The target was a bacterial acylphosphatase with the sequence: MNDIQAEIIQVYGKVQGVFYRKSTLIEAKKLGLCGWVKNREDGSVQIFAEGSARQLEDLKRWCKKGPAQADVQELISESAPAQFYKSFEIEYSH

The starting design was a 65-residue helical minibinder with the sequence: QNYELILKEIDKEAKRGKSEYTYEELKDSLKNKSGKAREELIKQLKYYKNKFSPEFKEIVEKALQ

Modelled complex:
Amino acid sequence: MNDIQAEIIQVYGKVQGVFYRKSTLIEAKKLGLCGWVKNREDGSVQIFAEGSARQLEDLKRWCKKGPAQADVQELISESAPAQFYKSFEIEYSH
Amino acid sequence: QNYELILKEIDKEAKRGKSEYTYEELKDSLKNKSGKAREELIKQLKYYKNKFSPEFKEIVEKALQ
Repeated sequence: MNDIQAEIIQVYGKVQGVFYRKSTLIEAKKLGLCGWVKNREDGSVQIFAEGSARQLEDLKRWCKKGPAQADVQELISESAPAQFYKSFEIEYSH
Repeated sequence: QNYELILKEIDKEAKRGKSEYTYEELKDSLKNKSGKAREELIKQLKYYKNKFSPEFKEIVEKALQ
């Protein structure tokens, strides 16, 4: 049995239209995490990530900074049930 | 800032038929940058325009119109 943890991470600030989702994808793949990232209609970025506790901690540390043009003002995270995704993807919505 | 990895991801998505979303993201990023930051993104878009796929080139040309 693998000890896969999962979290939902909400990122607030100037985080849309600054390559935050693409940068999160790159970082999550580098860390070995699976899940997804999407823009929310309230202007935030929402991430679902699953992997080891260390991988999740490293991702959150990166998320607090984000890409160069981002201005992260708040990050909130909470545990979530693992879904066992096989990749990390950007989720687009209209 | 170095955009190569980001632009490679855009190229991958364009080749997968997601050109509308990748165009909008690139357009928004250009809109949200000014001064030297915007100039640097434009410079790198022009440099990579012919180095990735034809789908990427089309997106870049549309975004720079």

The site centred on a target loop carrying Gly17, Val18 and Phe19, and on the following helix, which presented Lys22, Leu25, Ile26 and Lys29. Gln69, Glu89 and Tyr92 lay in loops nearby. All structures, and the direction of every change in binding, came from computation, and none was checked by experiment.

In the starting model, binder Tyr3, Ile6, Glu25, Ser29 and Leu41 gathered around target Phe19. Binder Glu13 and Glu25 formed salt bridges with target Lys22, while binder Glu9 and Ile10 lay against the same lysine. Each trial was compared with the template, meaning the best design up to that point.

The first trial, N32S, was predicted to weaken binding. Binder Asn32, in helix 2, hydrogen-bonded to the backbone of target Gly17, and the shorter serine did so too. The contacts therefore did not explain the loss. Asparagine was retained.

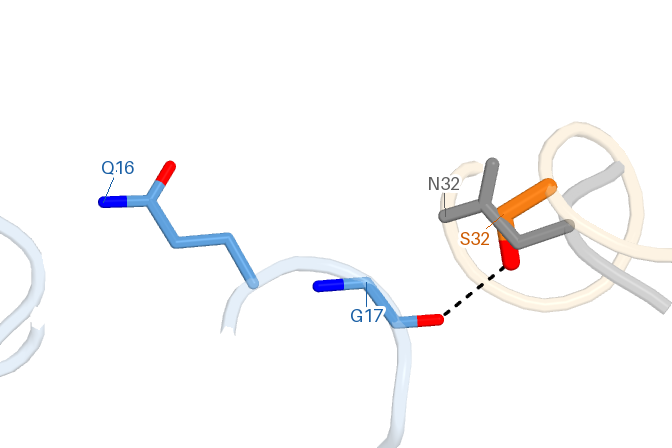
N32S beside target Gln16 and Gly17, with the old side chain in gray, the new one in orange and target residues in blue. In every panel, a dashed line is a polar contact in that particular model; the text goes by what most predictions agree on, which may be fewer bonds.

With E9A, predicted affinity decreased sharply. Binder Glu9 reached from helix 1 across target Lys22, Leu25 and Ile26, whereas the alanine variant could not be placed reliably on the target. Glutamate has methylene groups that can cover nonpolar surface while its charged tip stays in water, and alanine was probably too short to provide that cover.

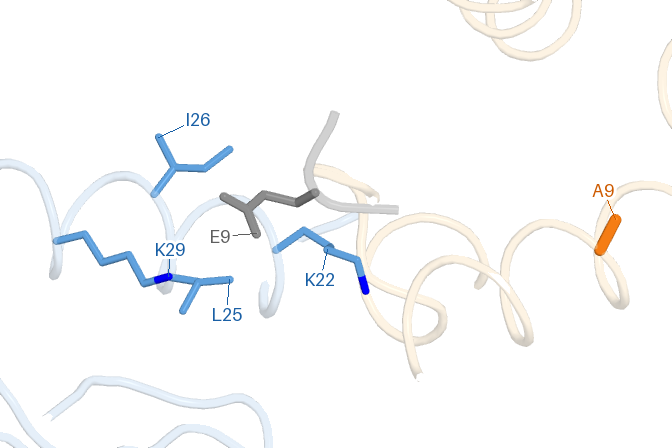
E9A overlaid on the earlier design's pose, with target Lys22, Leu25, Ile26 and Lys29.

A37T was predicted to be strongly deleterious. Binder Ala37, in helix 3, only grazed target Gln69, yet threonine left the complex without a dependable model. So slight a contact could hardly account for the result. Threonine branches at its β-carbon and suits a helix less well than alanine, so it may have disturbed the binder itself.

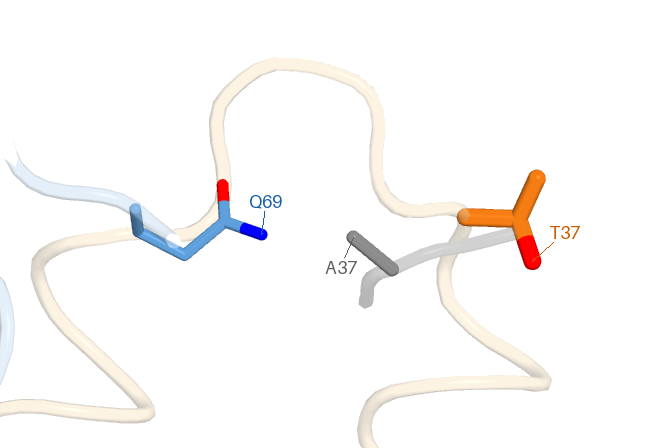
A37T overlaid on the earlier design's pose, with target Gln69.

K33S was predicted to strengthen binding and became part of the template. Binder Lys33, in the loop after helix 2, had rested against target Gln69, while serine made no persistent contact with the target. Elsewhere, binder Lys12 came close to target Lys29, a pairing of like charges. Neither difference was an obvious gain, although removing a flexible, positive side chain may have helped at a site already rich in basic residues.

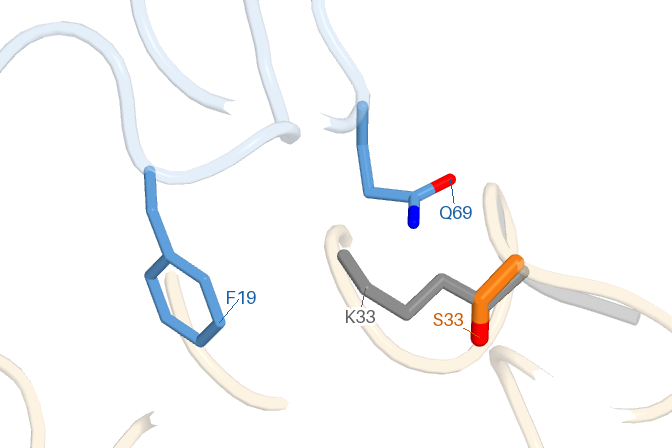
K33S with target Phe19 and Gln69.

On the template now carrying Ser33, Y21F caused a large decrease in predicted affinity. Binder Tyr21, in helix 2, lay against target Tyr92, and with phenylalanine no binding arrangement could be assigned with confidence. The two residues differ only by a hydroxyl, which suggested that a polar tip mattered here. Tyr21 had hydrogen-bonded to target His94 in the starting model, but that bond was not evident in the template, so its role remained uncertain.

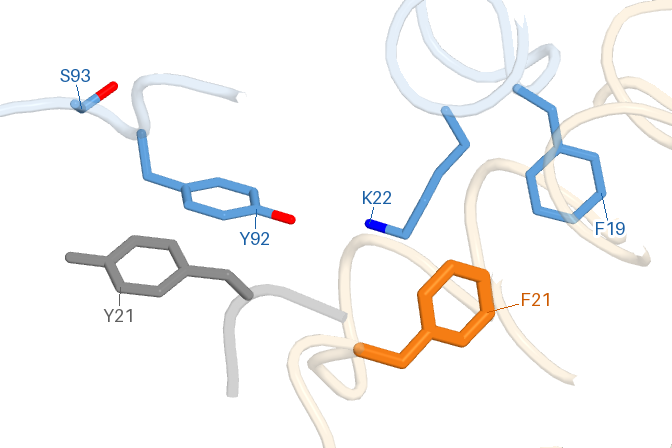
Y21F overlaid on the earlier design's pose, with target Phe19, Lys22, Tyr92 and Ser93.

The charge reversal E13K was predicted to weaken binding greatly. In this template, binder Glu13 of helix 1 made only glancing contact with target Lys22 and Tyr92, and the lysine variant had no well-defined position on the target. Charges act beyond touching distance, so repulsion from target Lys22 was a plausible cause.

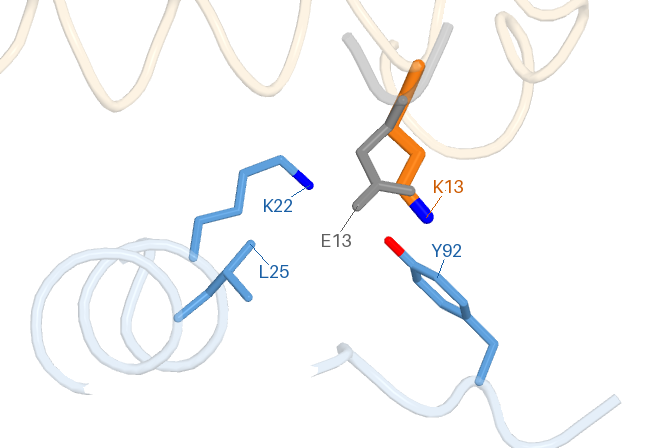
E13K with target Lys22, Leu25 and Tyr92.

Y21K was predicted to be deleterious, though less so than Y21F. The binder's new lysine merely brushed target Tyr92, where tyrosine had made fuller contact. Binder Lys12 no longer sat close to target Lys29, but any relief from that was insufficient. Lysine kept the position polar and probably paid for its poorer packing, so Tyr21 stayed.

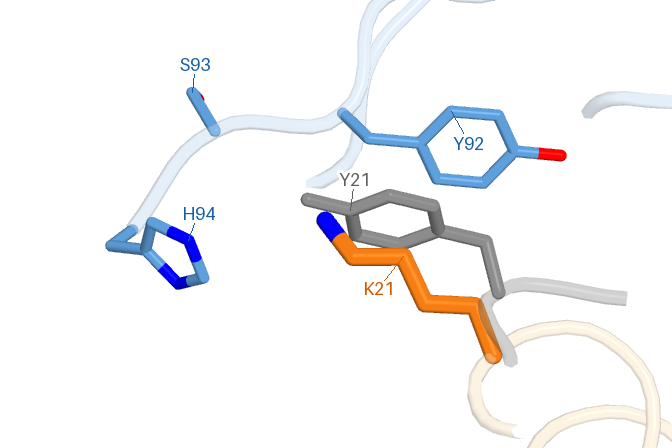
Y21K with target Tyr92, Ser93 and His94.

Predicted affinity increased with T22Q, and the change was carried forward. Binder Thr22, in helix 2, had scarcely reached target Tyr92, whereas glutamine hydrogen-bonded to both Tyr92 and Lys22 of the target. Its greater length apparently brought an amide, able to donate and accept hydrogen bonds, within range of polar groups that threonine could not engage.

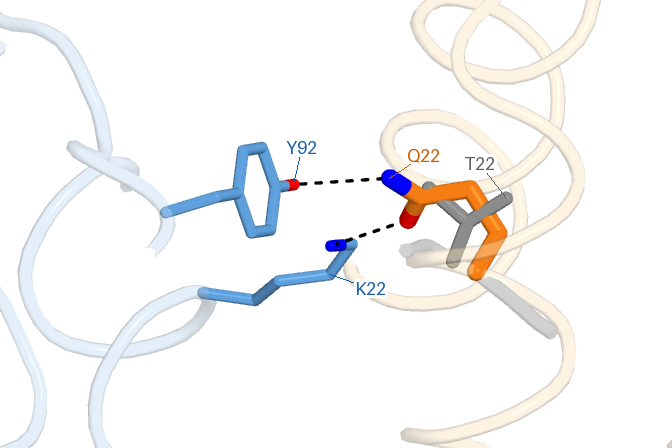
T22Q with target Lys22 and Tyr92.

S29V was predicted to be beneficial and joined K33S + T22Q in the template. Binder Ser29, in helix 2, had hydrogen-bonded to the backbone of target Gly17 and touched Phe19. Valine gave up that bond and fitted against target Gly17, Val18 and Phe19. Binder Ile10 also gained contact with target Phe19 as binder Leu26 drew away from it, and a backbone hydrogen bond between binder Asn32 and target Lys14 disappeared. Broader nonpolar coverage of the loop seemed to outweigh the lost bonds, perhaps because water could satisfy those polar groups instead.

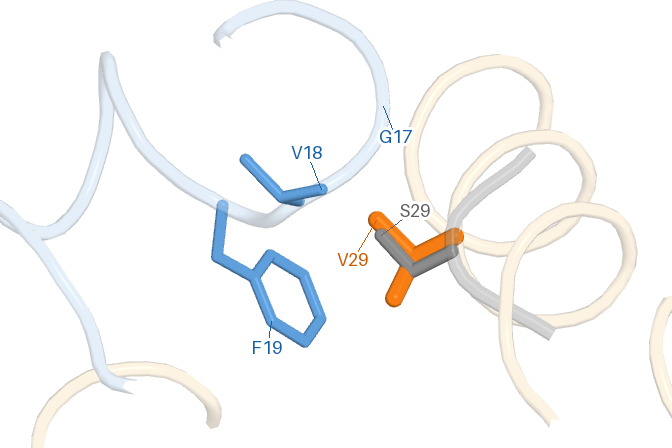
S29V with target Gly17, Val18 and Phe19.

L26Y lowered predicted affinity. Binder Leu26, in helix 2, was now at the fringe of target Phe19, and tyrosine pressed more fully against that ring. The added contact did not explain the decrease, but a larger side chain may have crowded the binder residues already surrounding the phenylalanine.

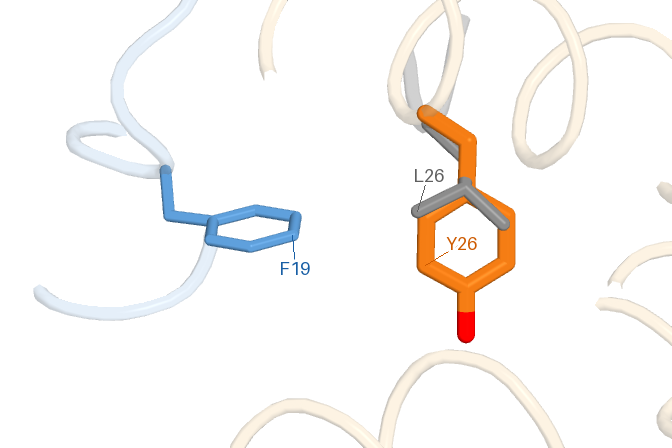
L26Y with target Phe19.

L26W, at the same position, was predicted to be highly deleterious. Tryptophan likewise lay against target Phe19, but binder Glu9 lost its packing with target Lys22. The larger ring carried the larger penalty, consistent with excess bulk disturbing the neighbouring interface. The template kept leucine.

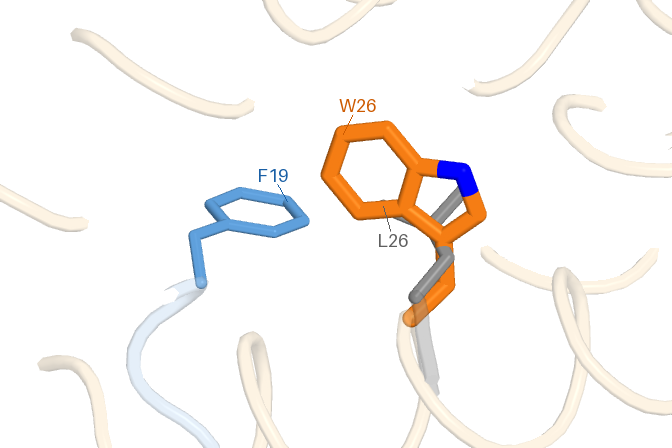
L26W with target Phe19.

R16Y was predicted to be neutral and was not adopted. Binder Arg16, in helix 1, formed a salt bridge with target Glu89, while tyrosine found no lasting partner. However, binder Glu13 gained packing and a hydrogen bond with target Tyr92, and it was no longer close to the like charge of target Glu89. These adjustments may have offset the lost bridge.

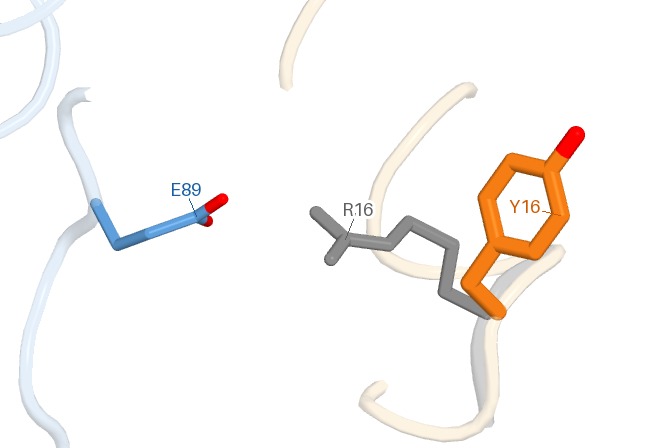
R16Y with target Glu89.

L5A left predicted affinity about the same. Binder Leu5, early in helix 1, rested on target Ile26, which alanine hardly reached. This hydrophobic contact apparently contributed little, in contrast to that of binder Glu9, which touched the same isoleucine but also spanned target Lys22 and Leu25. With no predicted gain, leucine remained.

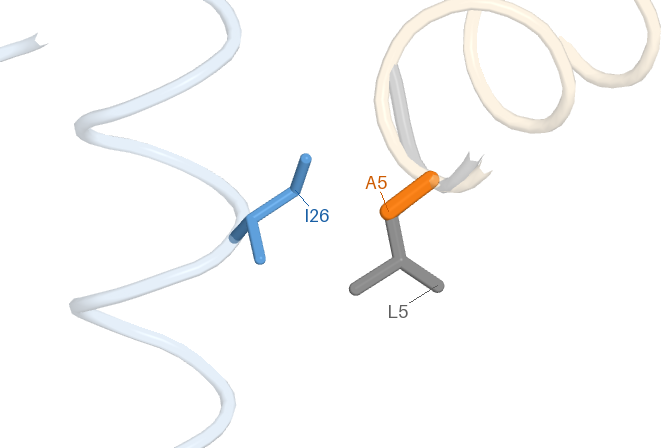
L5A with target Ile26.

For K12Q, the predicted effect was neutral, and the template was unchanged. Binder Lys12, in helix 1, sat near the like-charged target Lys29. Glutamine made no stable target contact, and binder Glu9 gained a salt bridge with that lysine. The electrostatics looked more favourable, but water screens surface charges, which may be why the difference counted for so little.

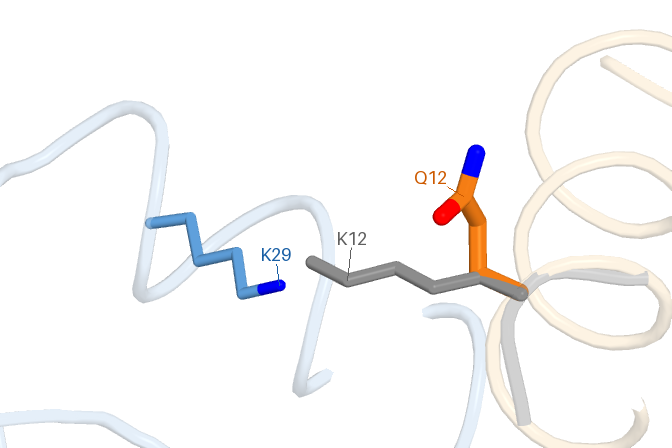
K12Q with target Lys29.

Y21E made no appreciable difference to predicted affinity and was not kept. Glutamate preserved the packing that binder Tyr21 made against target Tyr92, so an aromatic ring was not required. One reading of the whole series was that this position suited a side chain that both packed and ended in a polar oxygen. Phenylalanine lacked the oxygen, and lysine, though polar, also lacked it and made little contact.

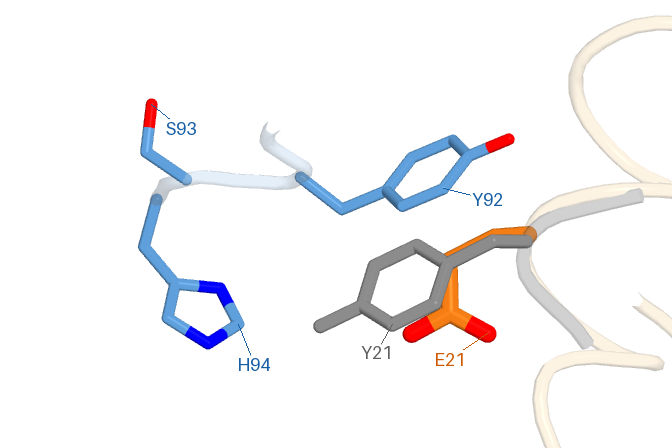
Y21E with target Tyr92, Ser93 and His94.

R16V was predicted neither to strengthen nor to weaken binding, so arginine stayed. Valine lost the salt bridge to target Glu89, while binder Glu13 again escaped the vicinity of that glutamate and hydrogen-bonded to target Tyr92. Similar results from such different replacements as tyrosine and valine suggested that the bridge was dispensable or readily compensated.

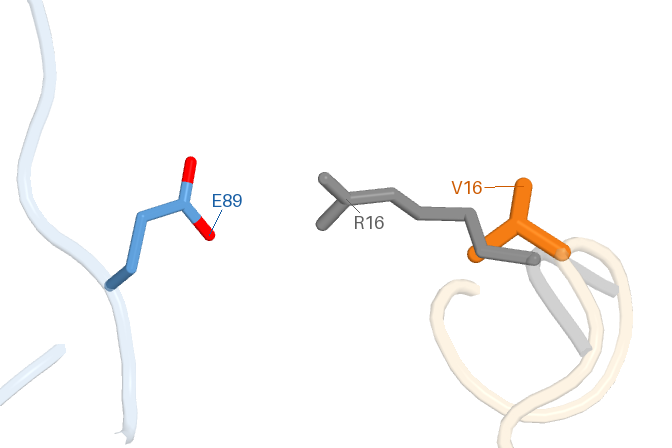
R16V with target Glu89.

Predicted affinity fell steeply with I10E. Binder Ile10, in helix 1, touched both Phe19 and Lys22 of the target. Glutamate kept contact with the lysine and added a salt bridge to it, but left the phenylalanine, and binder Glu25 lost its own packing against target Lys22. Other shifts did not rescue the design: binder Tyr21 hydrogen-bonded to target His94, binder Leu26 met target Phe19, and binder Lys12 parted from target Lys29. The likely cost was placing a carboxylate, which is expensive to strip of water, in a hydrophobic cluster.

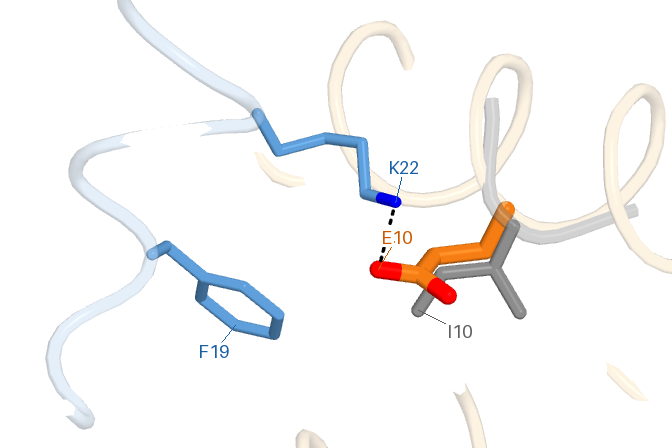
I10E with target Phe19 and Lys22.

A37H was predicted to be neutral and was set aside. Histidine lay against target Gln69 and hydrogen-bonded to it, where binder Ala37 had made only marginal contact. Holding a flexible, hydrated glutamine in place may have cost about as much as the new interaction returned.

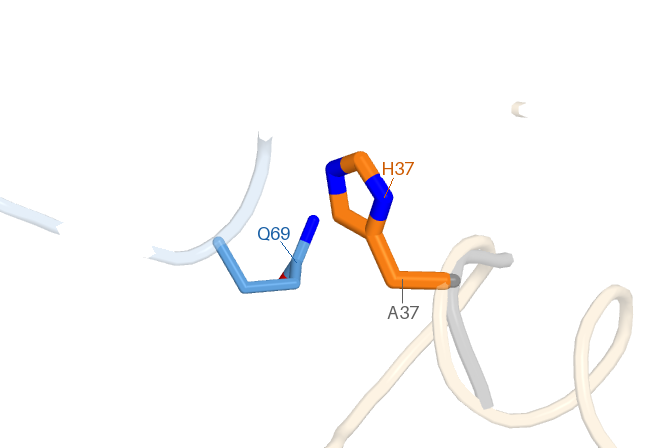
A37H with target Gln69.

With A37E, predicted affinity was essentially unchanged, and alanine was retained. The binder's glutamate made fuller contact with target Gln69 than alanine had, to no evident benefit. Since both histidine and glutamate were tolerated, the penalty for threonine more probably reflected its branched shape than its size or polarity.

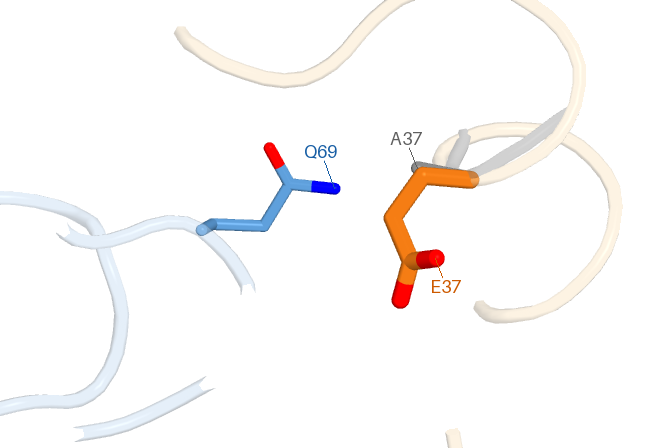
A37E with target Gln69.

The best design overall carried T22Q + S29V + K33S. It was predicted to bind far more strongly than the starting design, and its interface was modelled with confidence. Its sequence was: QNYELILKEIDKEAKRGKSEYQYEELKDVLKNSSGKAREELIKQLKYYKNKFSPEFKEIVEKALQ

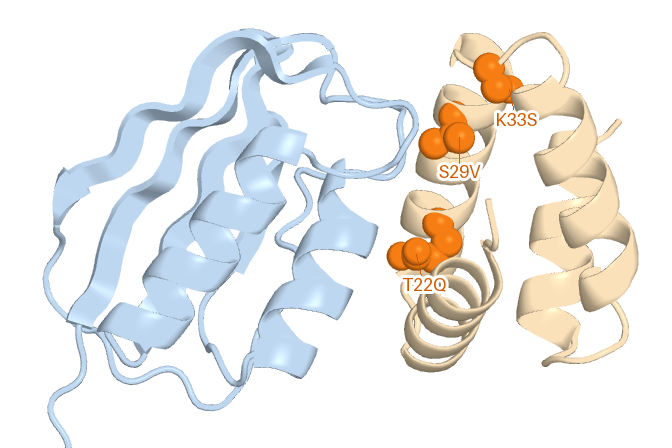
The final complex, with the target in pale blue, the binder in pale orange and the side chains changed by T22Q + S29V + K33S as orange spheres.

Taken together, the predictions favoured a binder organised around target Phe19 and Lys22. The phenylalanine was enclosed by binder Tyr3, Ile6, Ile10, Glu25, Val29 and Leu41, with a preference for a hydrophobic side chain at binder position 10 and a compact nonpolar one at 29. The lysine was held by packing from binder Ile6, Glu9 and Ile10, a salt bridge from Glu25, and a hydrogen bond from Gln22, whose long polar side chain also reached target Tyr92. Tyrosine or glutamate suited binder position 21, asparagine was preferred to serine at 32, and serine to lysine at 33.

On the binder, the predictions argued against trimming Glu9 to alanine, placing an acid at 10, lysine at 13 or 21, phenylalanine at 21, a large aromatic ring at 26 or threonine at 37. Positions 5, 12 and 16 tolerated the changes tried, and extra contact with target Gln69 brought no predicted gain. What the predictions favoured most was close but uncrowded packing around the target's Phe19 loop, together with polar partners for its Lys22 that left that packing intact.